A protein surface made of β-strands and loops poses a mixed chemical problem. Its greasy side chains gain from being covered, while its polar side chains and exposed backbone need new hydrogen-bond partners wherever a binder displaces water. The target here, a DUF3127 domain-containing protein from Clostridium, offers such a surface to an 86-residue helical minibinder. All structures and binding outcomes below are computed, and none has been measured.

The target sequence: MNEFEVLGIVTGVSKKSGRAYTMLHLTRDFTESNSQIRQGKECLTQFIDGPVPSGVYAGSTVQFEYTIGDNGYPKVCGVQAI

The starting binder: NVLSQENIEETEFDEEFWEEHGPEVLALLKQKARRAKGKRRRRLRRKVRQFKSFMKWLRLIRGQDDELFEQLLARVSKMVREVFSQ

Modelled complex:
Amino acid sequence: MNEFEVLGIVTGVSKKSGRAYTMLHLTRDFTESNSQIRQGKECLTQFIDGPVPSGVYAGSTVQFEYTIGDNGYPKVCGVQAI
Amino acid sequence: NVLSQENIEETEFDEEFWEEHGPEVLALLKQKARRAKGKRRRRLRRKVRQFKSFMKWLRLIRGQDDELFEQLLARVSKMVREVFSQ
Repeated sequence: MNEFEVLGIVTGVSKKSGRAYTMLHLTRDFTESNSQIRQGKECLTQFIDGPVPSGVYAGSTVQFEYTIGDNGYPKVCGVQAI
Repeated sequence: NVLSQENIEETEFDEEFWEEHGPEVLALLKQKARRAKGKRRRRLRRKVRQFKSFMKWLRLIRGQDDELFEQLLARVSKMVREVFSQ
């Protein structure tokens, strides 16, 4: 069960497609490593098509749902505020 | 070098390998693409983009979908082994 904390939210409109997007700046705890010393939180970014998902704000906690896209790569198909 | 023609067969591509050496492998892939010309350069530049995407997704789906995670791990490992075996 991986939950992400939202640190920042950037919204915009793609110049190439003209479509709205949301970029989430996320953190979570590191997993333990046998070969590295890790401190603090792991930082990640995730793009989502469209506007800010319902219930999501800076400081909130989210989970993602993933599926395989048409090109064979994963994509986010759902965002749930918790 | 973390990967070379000499050590590629002996290298185990597990989760810990990619966590520790992912950035180094990316740098090696970019170097191979810079040295290549024509059709091979285009192919290698595509693999660099694919590698970046695989690394991002492995981080994001870790712990959420073990089946998908293992599929992605296998795909990136196969791609890299093919590149460094040539």

Each candidate mutates the parent, meaning the best design so far. Mutated residues always belong to the binder, and the residues they contact belong to the target. The starting binder has no reliably modelled position on the target, so there are no initial contacts to describe.

How would Ile61→Trp in helix 2 and Leu68→Ile in helix 3 change the interaction? They likely wouldn't, according to the prediction. A larger ring and a rebranched side chain leave the placement just as uncertain, and the parent stays.

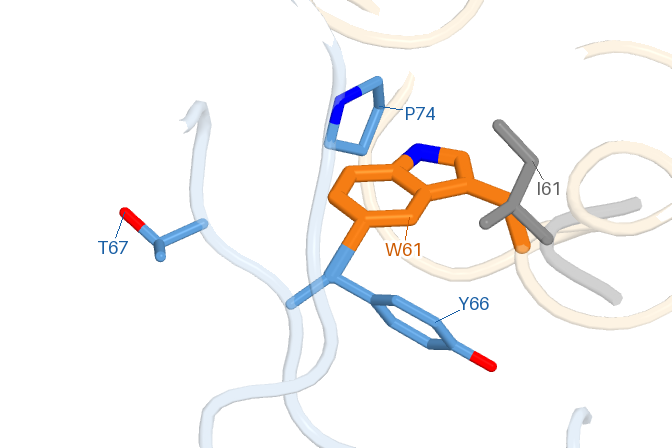
Ile61→Trp with the target's Tyr66, Thr67 and Pro74; close-ups show the old side chain in gray, the new one in orange and target residues in blue. Only one of the repeated predictions is pictured each time, with dashes for its possible hydrogen bonds; the text goes by what most predictions agree on, which may be fewer bonds.

What do Glu19→Leu in helix 1, with Trp57→Met and Leu60→Tyr in helix 2, do to affinity? They are predicted to reduce it and are dropped. With neither design reliably placed, contacts cannot say why.

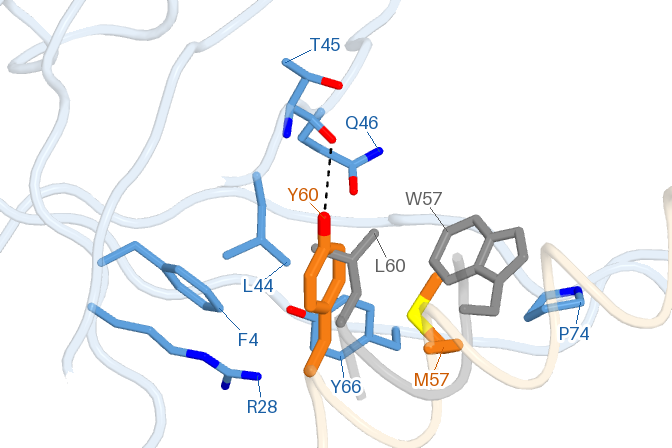
Leu60→Tyr and Trp57→Met with target residues including Phe4, Leu44, Gln46 and Tyr66.

Suppose we can only afford variants that improve binding. Does Leu60→Met with Leu68→Val qualify? It does: predicted binding goes up, and this becomes the parent. The binder now has a credible pose. Met60 rests on the target's Phe4, Leu44, Gln46 and Phe64, and Val68 on its Tyr66, Thr67 and Ile68. Both plausibly cover greasy strand surface, though neither can be credited alone.

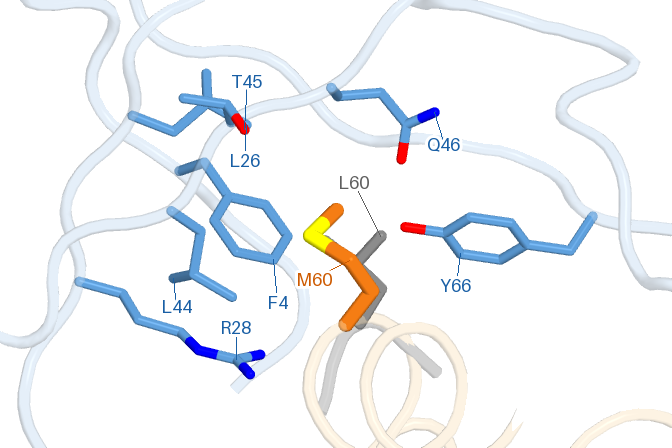
Leu60→Met with target residues including Phe4, Leu26, Leu44 and Gln46.

Trp57 lies across the target's Gln46, Tyr66, Pro74, Lys75 and Val76, while helix 3's Arg75 touches Gly72 and hydrogen-bonds to its backbone. How would Trp57→Asn and Arg75→His change the interaction? They would weaken it in the model, so the parent stays. The pose becomes uncertain again, perhaps because both contacts are disturbed together with nothing to compensate.

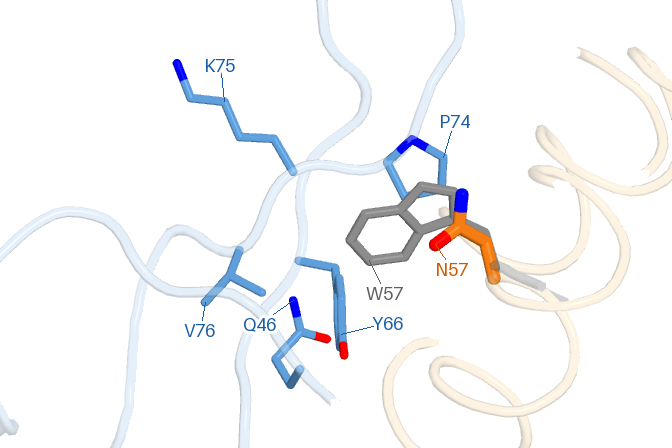
Trp57→Asn with the target's Gln46, Tyr66, Pro74, Lys75 and Val76.

Ser53 in helix 2 sits against the target's Tyr73, and Leu72 in helix 3 against Pro74. What do Ser53→Ile and Leu72→Val do to affinity? They raise the computed affinity and are kept. Both positions retain their partners, the binder's Gln71 reaches the target's Ile68, and the binder's Gln64 loses a hydrogen bond to Asn2. Isoleucine probably offers a tyrosine ring more nonpolar surface than serine does, but valine may contribute too.

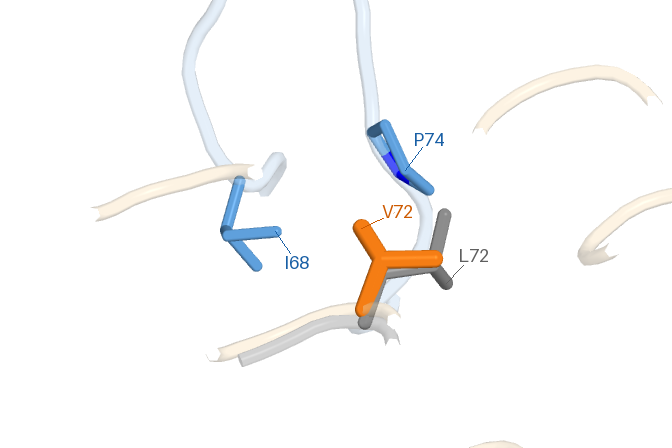
Leu72→Val with the target's Ile68 and Pro74.

Glu19 hydrogen-bonds to the target's Ser33 and, through its own backbone, to Asn34. Does Glu19→Ser qualify as an improvement? Yes, modelled binding goes up, and the serine carries forward. It keeps the backbone bond and trades the Ser33 bond for a side-chain bond to Asn34. A short hydroxyl seems to suit this polar loop, and removing a negative charge near the target's Glu32 may also help.

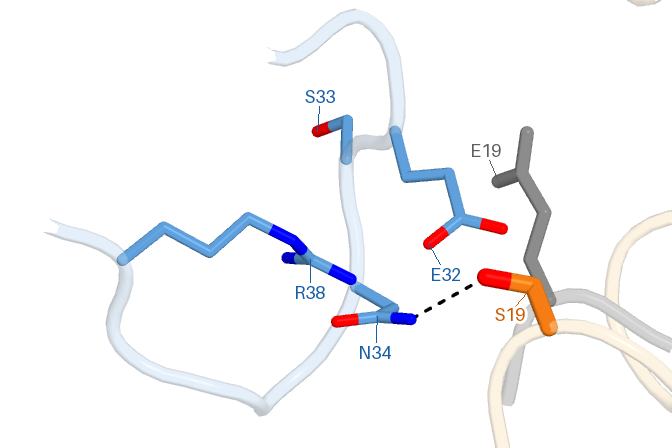
Glu19→Ser with the target's Glu32, Ser33, Asn34 and Arg38.

In helix 2, Phe54 leans on the target's Tyr73 and Trp57 covers the patch around Pro74. Arg59 forms a salt bridge with Glu42 and bonds through its backbone to Arg28. How would Phe54→Trp, Trp57→Ser and Arg59→Lys change the interaction? They are expected to strengthen it, making a new parent. Trp54 stays on Tyr73 and adds a hydrogen bond to Gly72's backbone, which phenylalanine's ring cannot donate. Ser57 touches only Pro74, and Lys59 keeps the backbone bond without the salt bridge. In the following loop, the binder's Arg62 and Gly63 gain backbone bonds to the target's Arg28 and Asn2, respectively, while its Lys56 lets go of Thr45. Less bulk at 57 may let the helix settle differently; in this setting, tryptophan is not needed there.

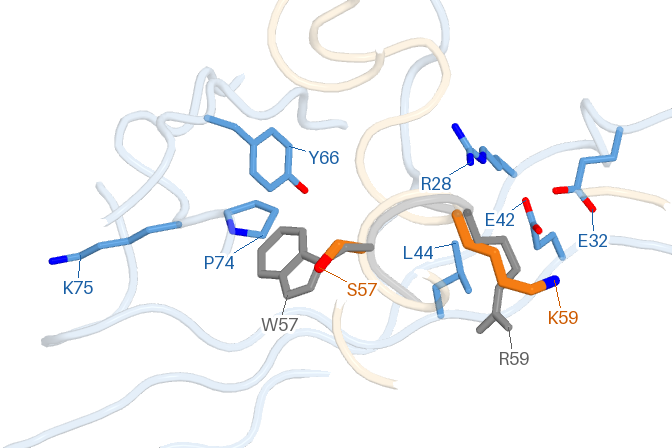
Arg59→Lys and Trp57→Ser with target residues including Arg28, Glu42, Tyr66 and Pro74.

Besides that backbone bond, Arg62 lies along the target's Thr31 and Glu32. What does Arg62→Met do to affinity? It sharply reduces the predicted affinity and is discarded. Met62 bonds through its backbone to Asn2 instead, and the binder's Ser19 and Glu20 lose side-chain bonds to the target's Asn34 and Ser35. Lys56 regains Thr45, apparently to little effect. Arginine's positive charge beside Glu32 may help hold this whole polar region together.

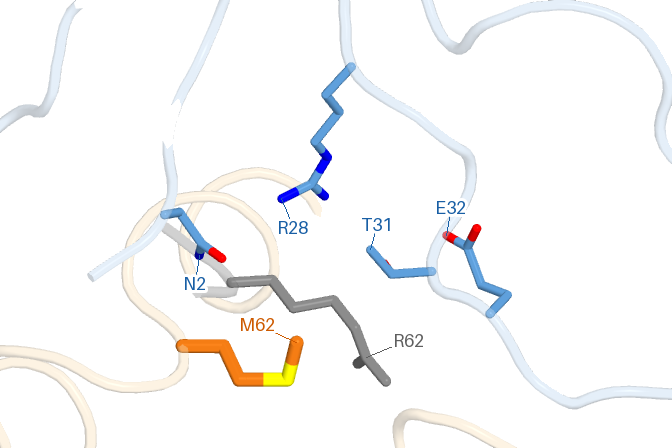
Arg62→Met with the target's Asn2, Arg28, Thr31 and Glu32.

Gln5 and Thr11, in the binder's opening loop, make no lasting target contact. Do Gln5→Glu and Thr11→Ala earn a place? They don't; computed binding is flat. The replacements also stay clear of the target, which probably explains why.

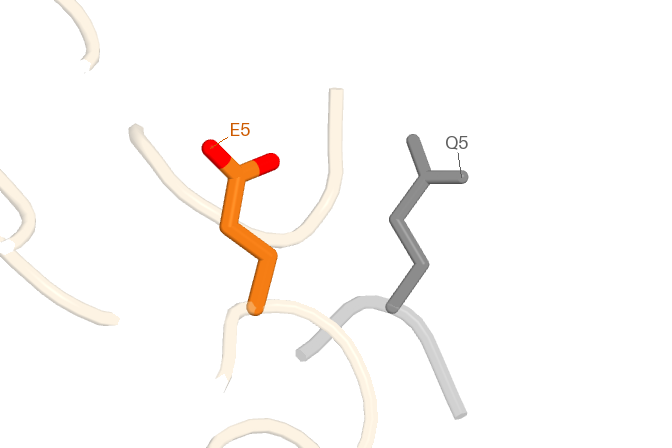
Gln5→Glu, with the old binder laid onto the new pose and no target residue close enough to draw.

Glu20 in helix 1 hydrogen-bonds to the side chain and backbone of the target's Ser35, while Lys59 and Arg62 engage Arg28. How would Glu20→Pro, Lys59→Phe and Arg62→Gly change the interaction? They would greatly weaken it in the model, and the parent stands. The binder shifts: Pro20 only grazes the Ser35 loop, Phe59's backbone bonds to Asn2, and Gly62 hardly reaches the target. Ser19 and Trp54 lose their hydrogen bonds too. Stripping charged side chains from a polar patch is a likely cause, and proline may also distort helix 1.

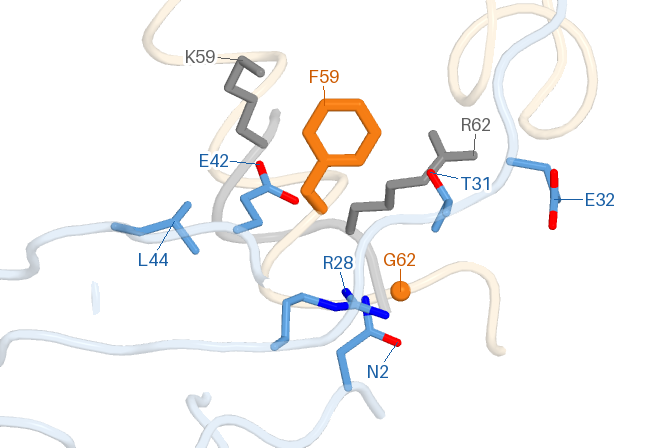
Lys59→Phe and Arg62→Gly with target residues including Asn2, Arg28, Thr31 and Glu32.

Ser19 holds the target's Asn34, and Trp54 engages Gly72 and Tyr73. What do Ser19→Lys and Trp54→Gln do to affinity? The predicted affinity falls steeply, so neither is kept. Lys19 finds no steady partner, and neighboring Glu20 releases Ser35. Gln54 still touches Tyr73 but misses the backbone bond. Separate anchors seem to loosen at once, and their shares of the loss are unknown.

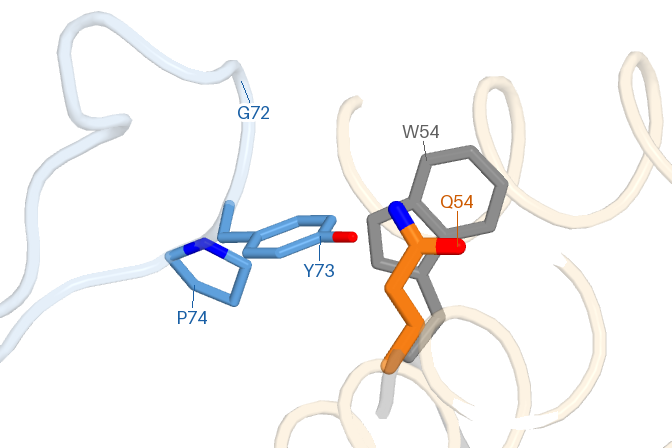
Trp54→Gln with the target's Gly72, Tyr73 and Pro74.

Glu24 in helix 1 has no consistent contact with the target. Does Glu24→Asp make the cut? No, expected binding stays level and the parent remains. Aspartate keeps the charge and likewise finds no partner.

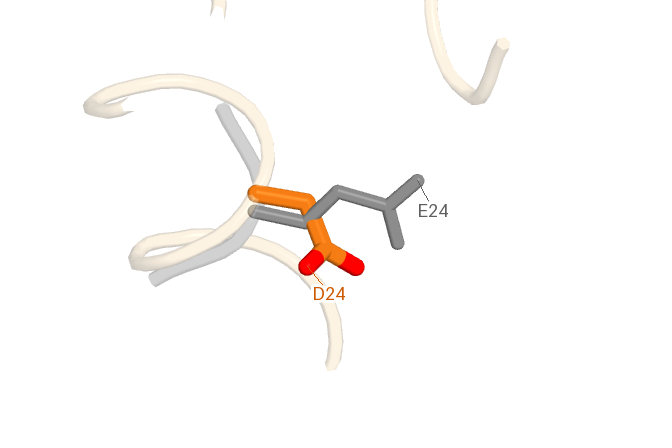
Glu24→Asp, with no target residue near enough to draw.

Ser19 bonds to the target's Asn34, Lys56 in helix 2 just brushes Thr45, and the loop residue Asp65 bonds to Tyr66's backbone. How would Ser19→His, Lys56→Arg and Asp65→Asn change the interaction? They are predicted to weaken it greatly and are set aside. Yet each finds a hydrogen bond: His19 to Glu32 and Arg38, Arg56 to Thr45's backbone, and Asn65 to Tyr66's. Meanwhile position 19 leaves Asn34, Glu20 loses Ser35, and Arg62 loses Arg28. The new bonds may not be worth the ones they displace.

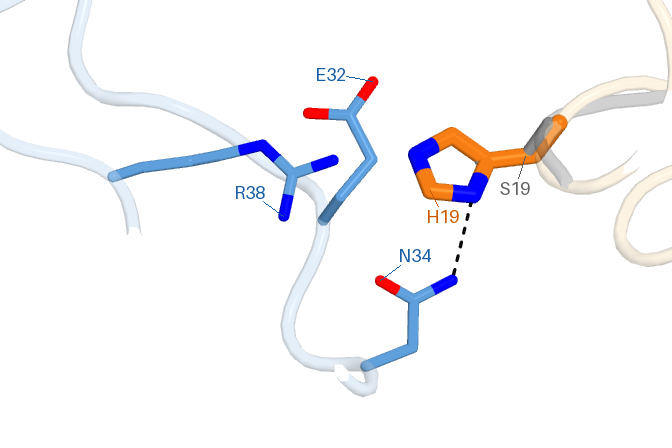
Ser19→His with the target's Glu32, Asn34 and Arg38.

Gln50 in helix 2 rests on the target's Tyr73, and Gly63 bonds backbone to backbone with Asn2. What do Gln50→Arg and Gly63→Asn do to affinity? They reduce it in the model, leaving the parent in place. Arg50 retains Tyr73, but Asn63 has no stable contact, Arg62 leaves Arg28 and Thr31, and the binder's Gln64 leaves Phe4. Glycine may allow a loop shape that other residues disfavor, although this pair does not isolate it.

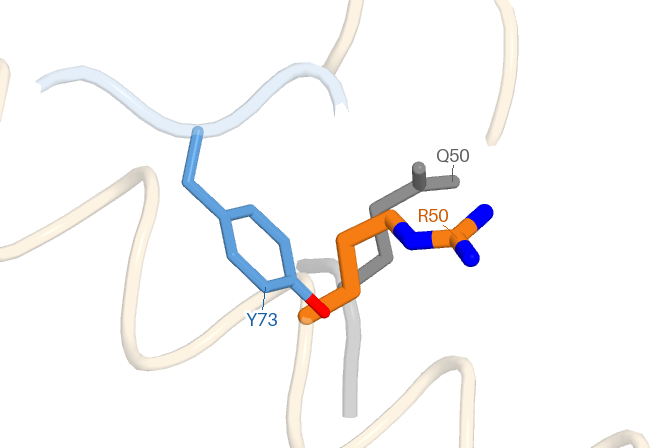
Gln50→Arg with the target's Tyr73.

The binder's Gln64 bonds to the backbone of the target's Asn2 and Phe64 while touching Phe4 and Tyr66. Gly63 adjoins it, and Trp54 holds Gly72 and Tyr73. Do Trp54→Asp, Gly63→Lys and Gln64→Arg qualify? They don't; predicted binding goes far down, and no reliable pose remains. The new charges may be poorly accommodated beside aromatic rings, and arginine cannot accept a side-chain hydrogen bond as glutamine can.

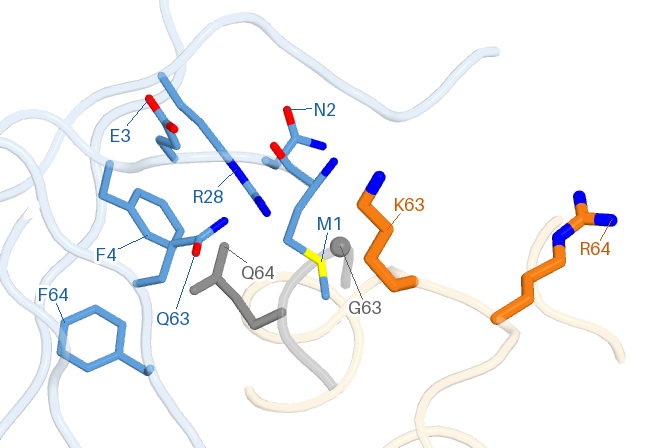
Gln64→Arg and Gly63→Lys, with the variant laid onto the parent's pose near target residues including Asn2, Phe4 and Phe64.

Ile61 in helix 2 nestles against the target's Tyr66 and Pro74, just ahead of the backbone-binding Gly63 and Gln64. How would Ile61→Met, Gly63→Leu and Gln64→Tyr change the interaction? Computationally, they would weaken it severely, so they are dropped. Again the binder cannot be placed with confidence. The loop may have little room for bulk, whether charged or greasy.

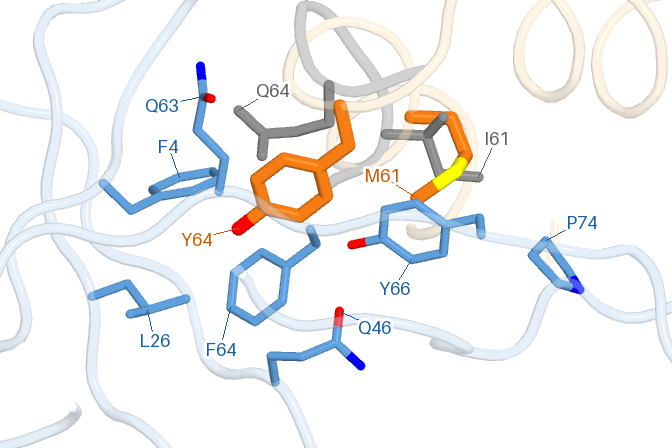
Gln64→Tyr and Ile61→Met, with the variant laid onto the parent's pose near target residues including Phe4, Phe64, Tyr66 and Pro74.

Gln31 in helix 1 has no steady contact, Met60 covers the target's Phe4, Leu44, Gln46 and Phe64, and Arg75 now only skims Ile68 and Gly72. What do Gln31→Lys, Met60→Leu and Arg75→Leu do to affinity? They are predicted to raise it, and all carry forward. Lys31 remains unengaged, Leu60 sits on Leu44, Thr45 and Gln46, and Leu75 settles on Ile68. The binder's Gln64 shifts its packing from Tyr66 to Phe64, and Trp54 stops touching Tyr73. Giving the target's Ile68 a greasy partner is a plausible gain, though not an isolated one. Leucine is also the starting residue at 60, so methionine is evidently dispensable here.

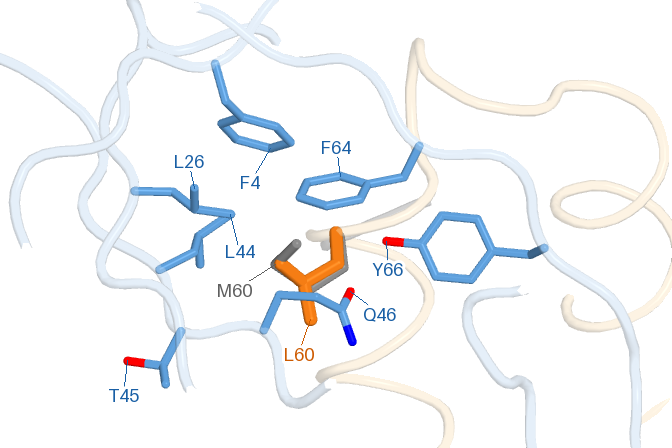
Met60→Leu with target residues including Leu44, Thr45, Gln46 and Phe64.

In this parent, Ile53 touches the target's Tyr73 and Leu60 covers Leu44 through Gln46. Lys59 bonds to Arg28, touches Leu44 and forms a salt bridge with Glu32. Do Ile53→Val, Lys59→Glu and Leu60→Glu qualify? No, modelled binding drops sharply, no dependable pose is found, and the parent stays. Glu59 would likely repel Glu32, and Glu60 would put a charge on largely nonpolar surface.

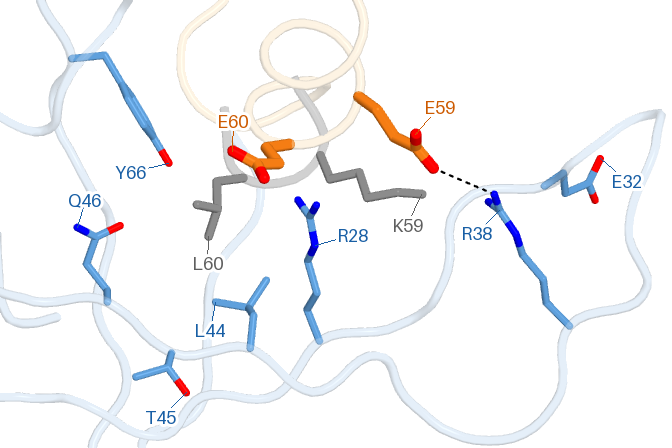
Leu60→Glu and Lys59→Glu with target residues including Arg28, Glu32, Leu44 and Gln46.

Leu60 occupies that same strand patch, and Gly63 now makes only glancing contact with the target's Asn2 and Gln63. How would Leu60→Tyr and Gly63→Asn change the interaction? They are expected to weaken it greatly and are not kept. The binder moves, putting Tyr60 on Tyr66, Tyr73 and Pro74, and Asn63 in hydrogen bonds with Asn2 and Thr31. Ser19 loses Asn34, and Glu20 loses Ser35's backbone. Tyrosine may be too large for leucine's spot, but the loss of glycine could matter as well.

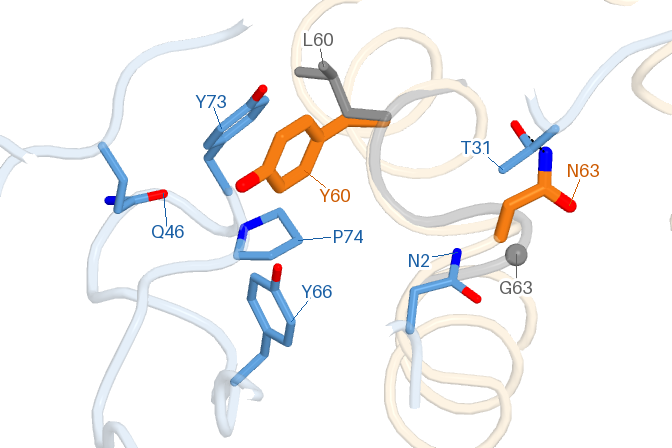
Leu60→Tyr and Gly63→Asn, with the old binder laid onto the new pose near target residues including Asn2, Thr31, Tyr66 and Tyr73.

The best design is therefore the one that introduces Lys31, Leu60 and Leu75. It has a confidently modelled interface and is predicted to bind far better than the start.

Its sequence: NVLSQENIEETEFDEEFWSEHGPEVLALLKKKARRAKGKRRRRLRRKVRQFKIWMKSLKLIRGQDDEVFEQVLALVSKMVREVFSQ

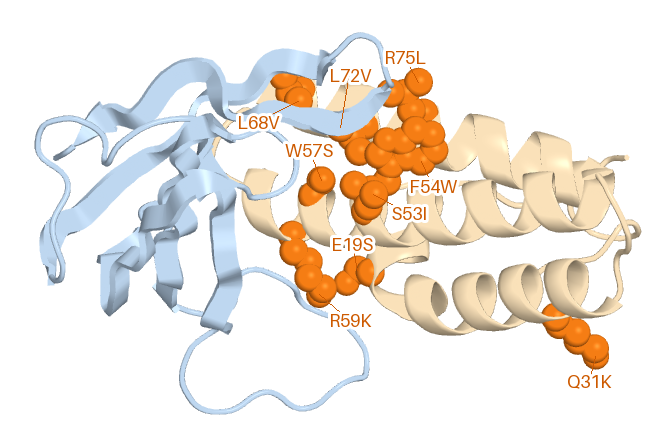
The final complex, with the target in pale blue, the binder in pale orange and side chains that differ from the start as orange spheres.

For this target, the predictions favor medium-sized nonpolar side chains over the strands. Binder position 60 takes leucine or methionine against the target's Leu44 and Gln46. Ile61, Val68, Val72 and Leu75, helped by Ser57 and Gln71, cover its Tyr66, Ile68 and Pro74. Ile53 and Gln50 meet its Tyr73, and Trp54 supplies a hydrogen bond to the backbone of its Gly72.

Around this core they favor well-placed polar groups: a small Ser19 and Glu20 for the target's Asn34 and Ser35, and positive Lys59 and Arg62 beside its Glu32. The binder's loop does best with glycine at 63, followed by Gln64 and Asp65 bonding to target backbone.

The clearest change to avoid is Arg62→Met, which lowers predicted binding greatly on its own. Combined mutations also argue against large residues at 19, glutamine or aspartate at 54, acids at 59 and 60, tyrosine at 60, and added bulk at 63 and 64. The mutations tried away from the interface, at 5, 11 and 24, make little predicted difference.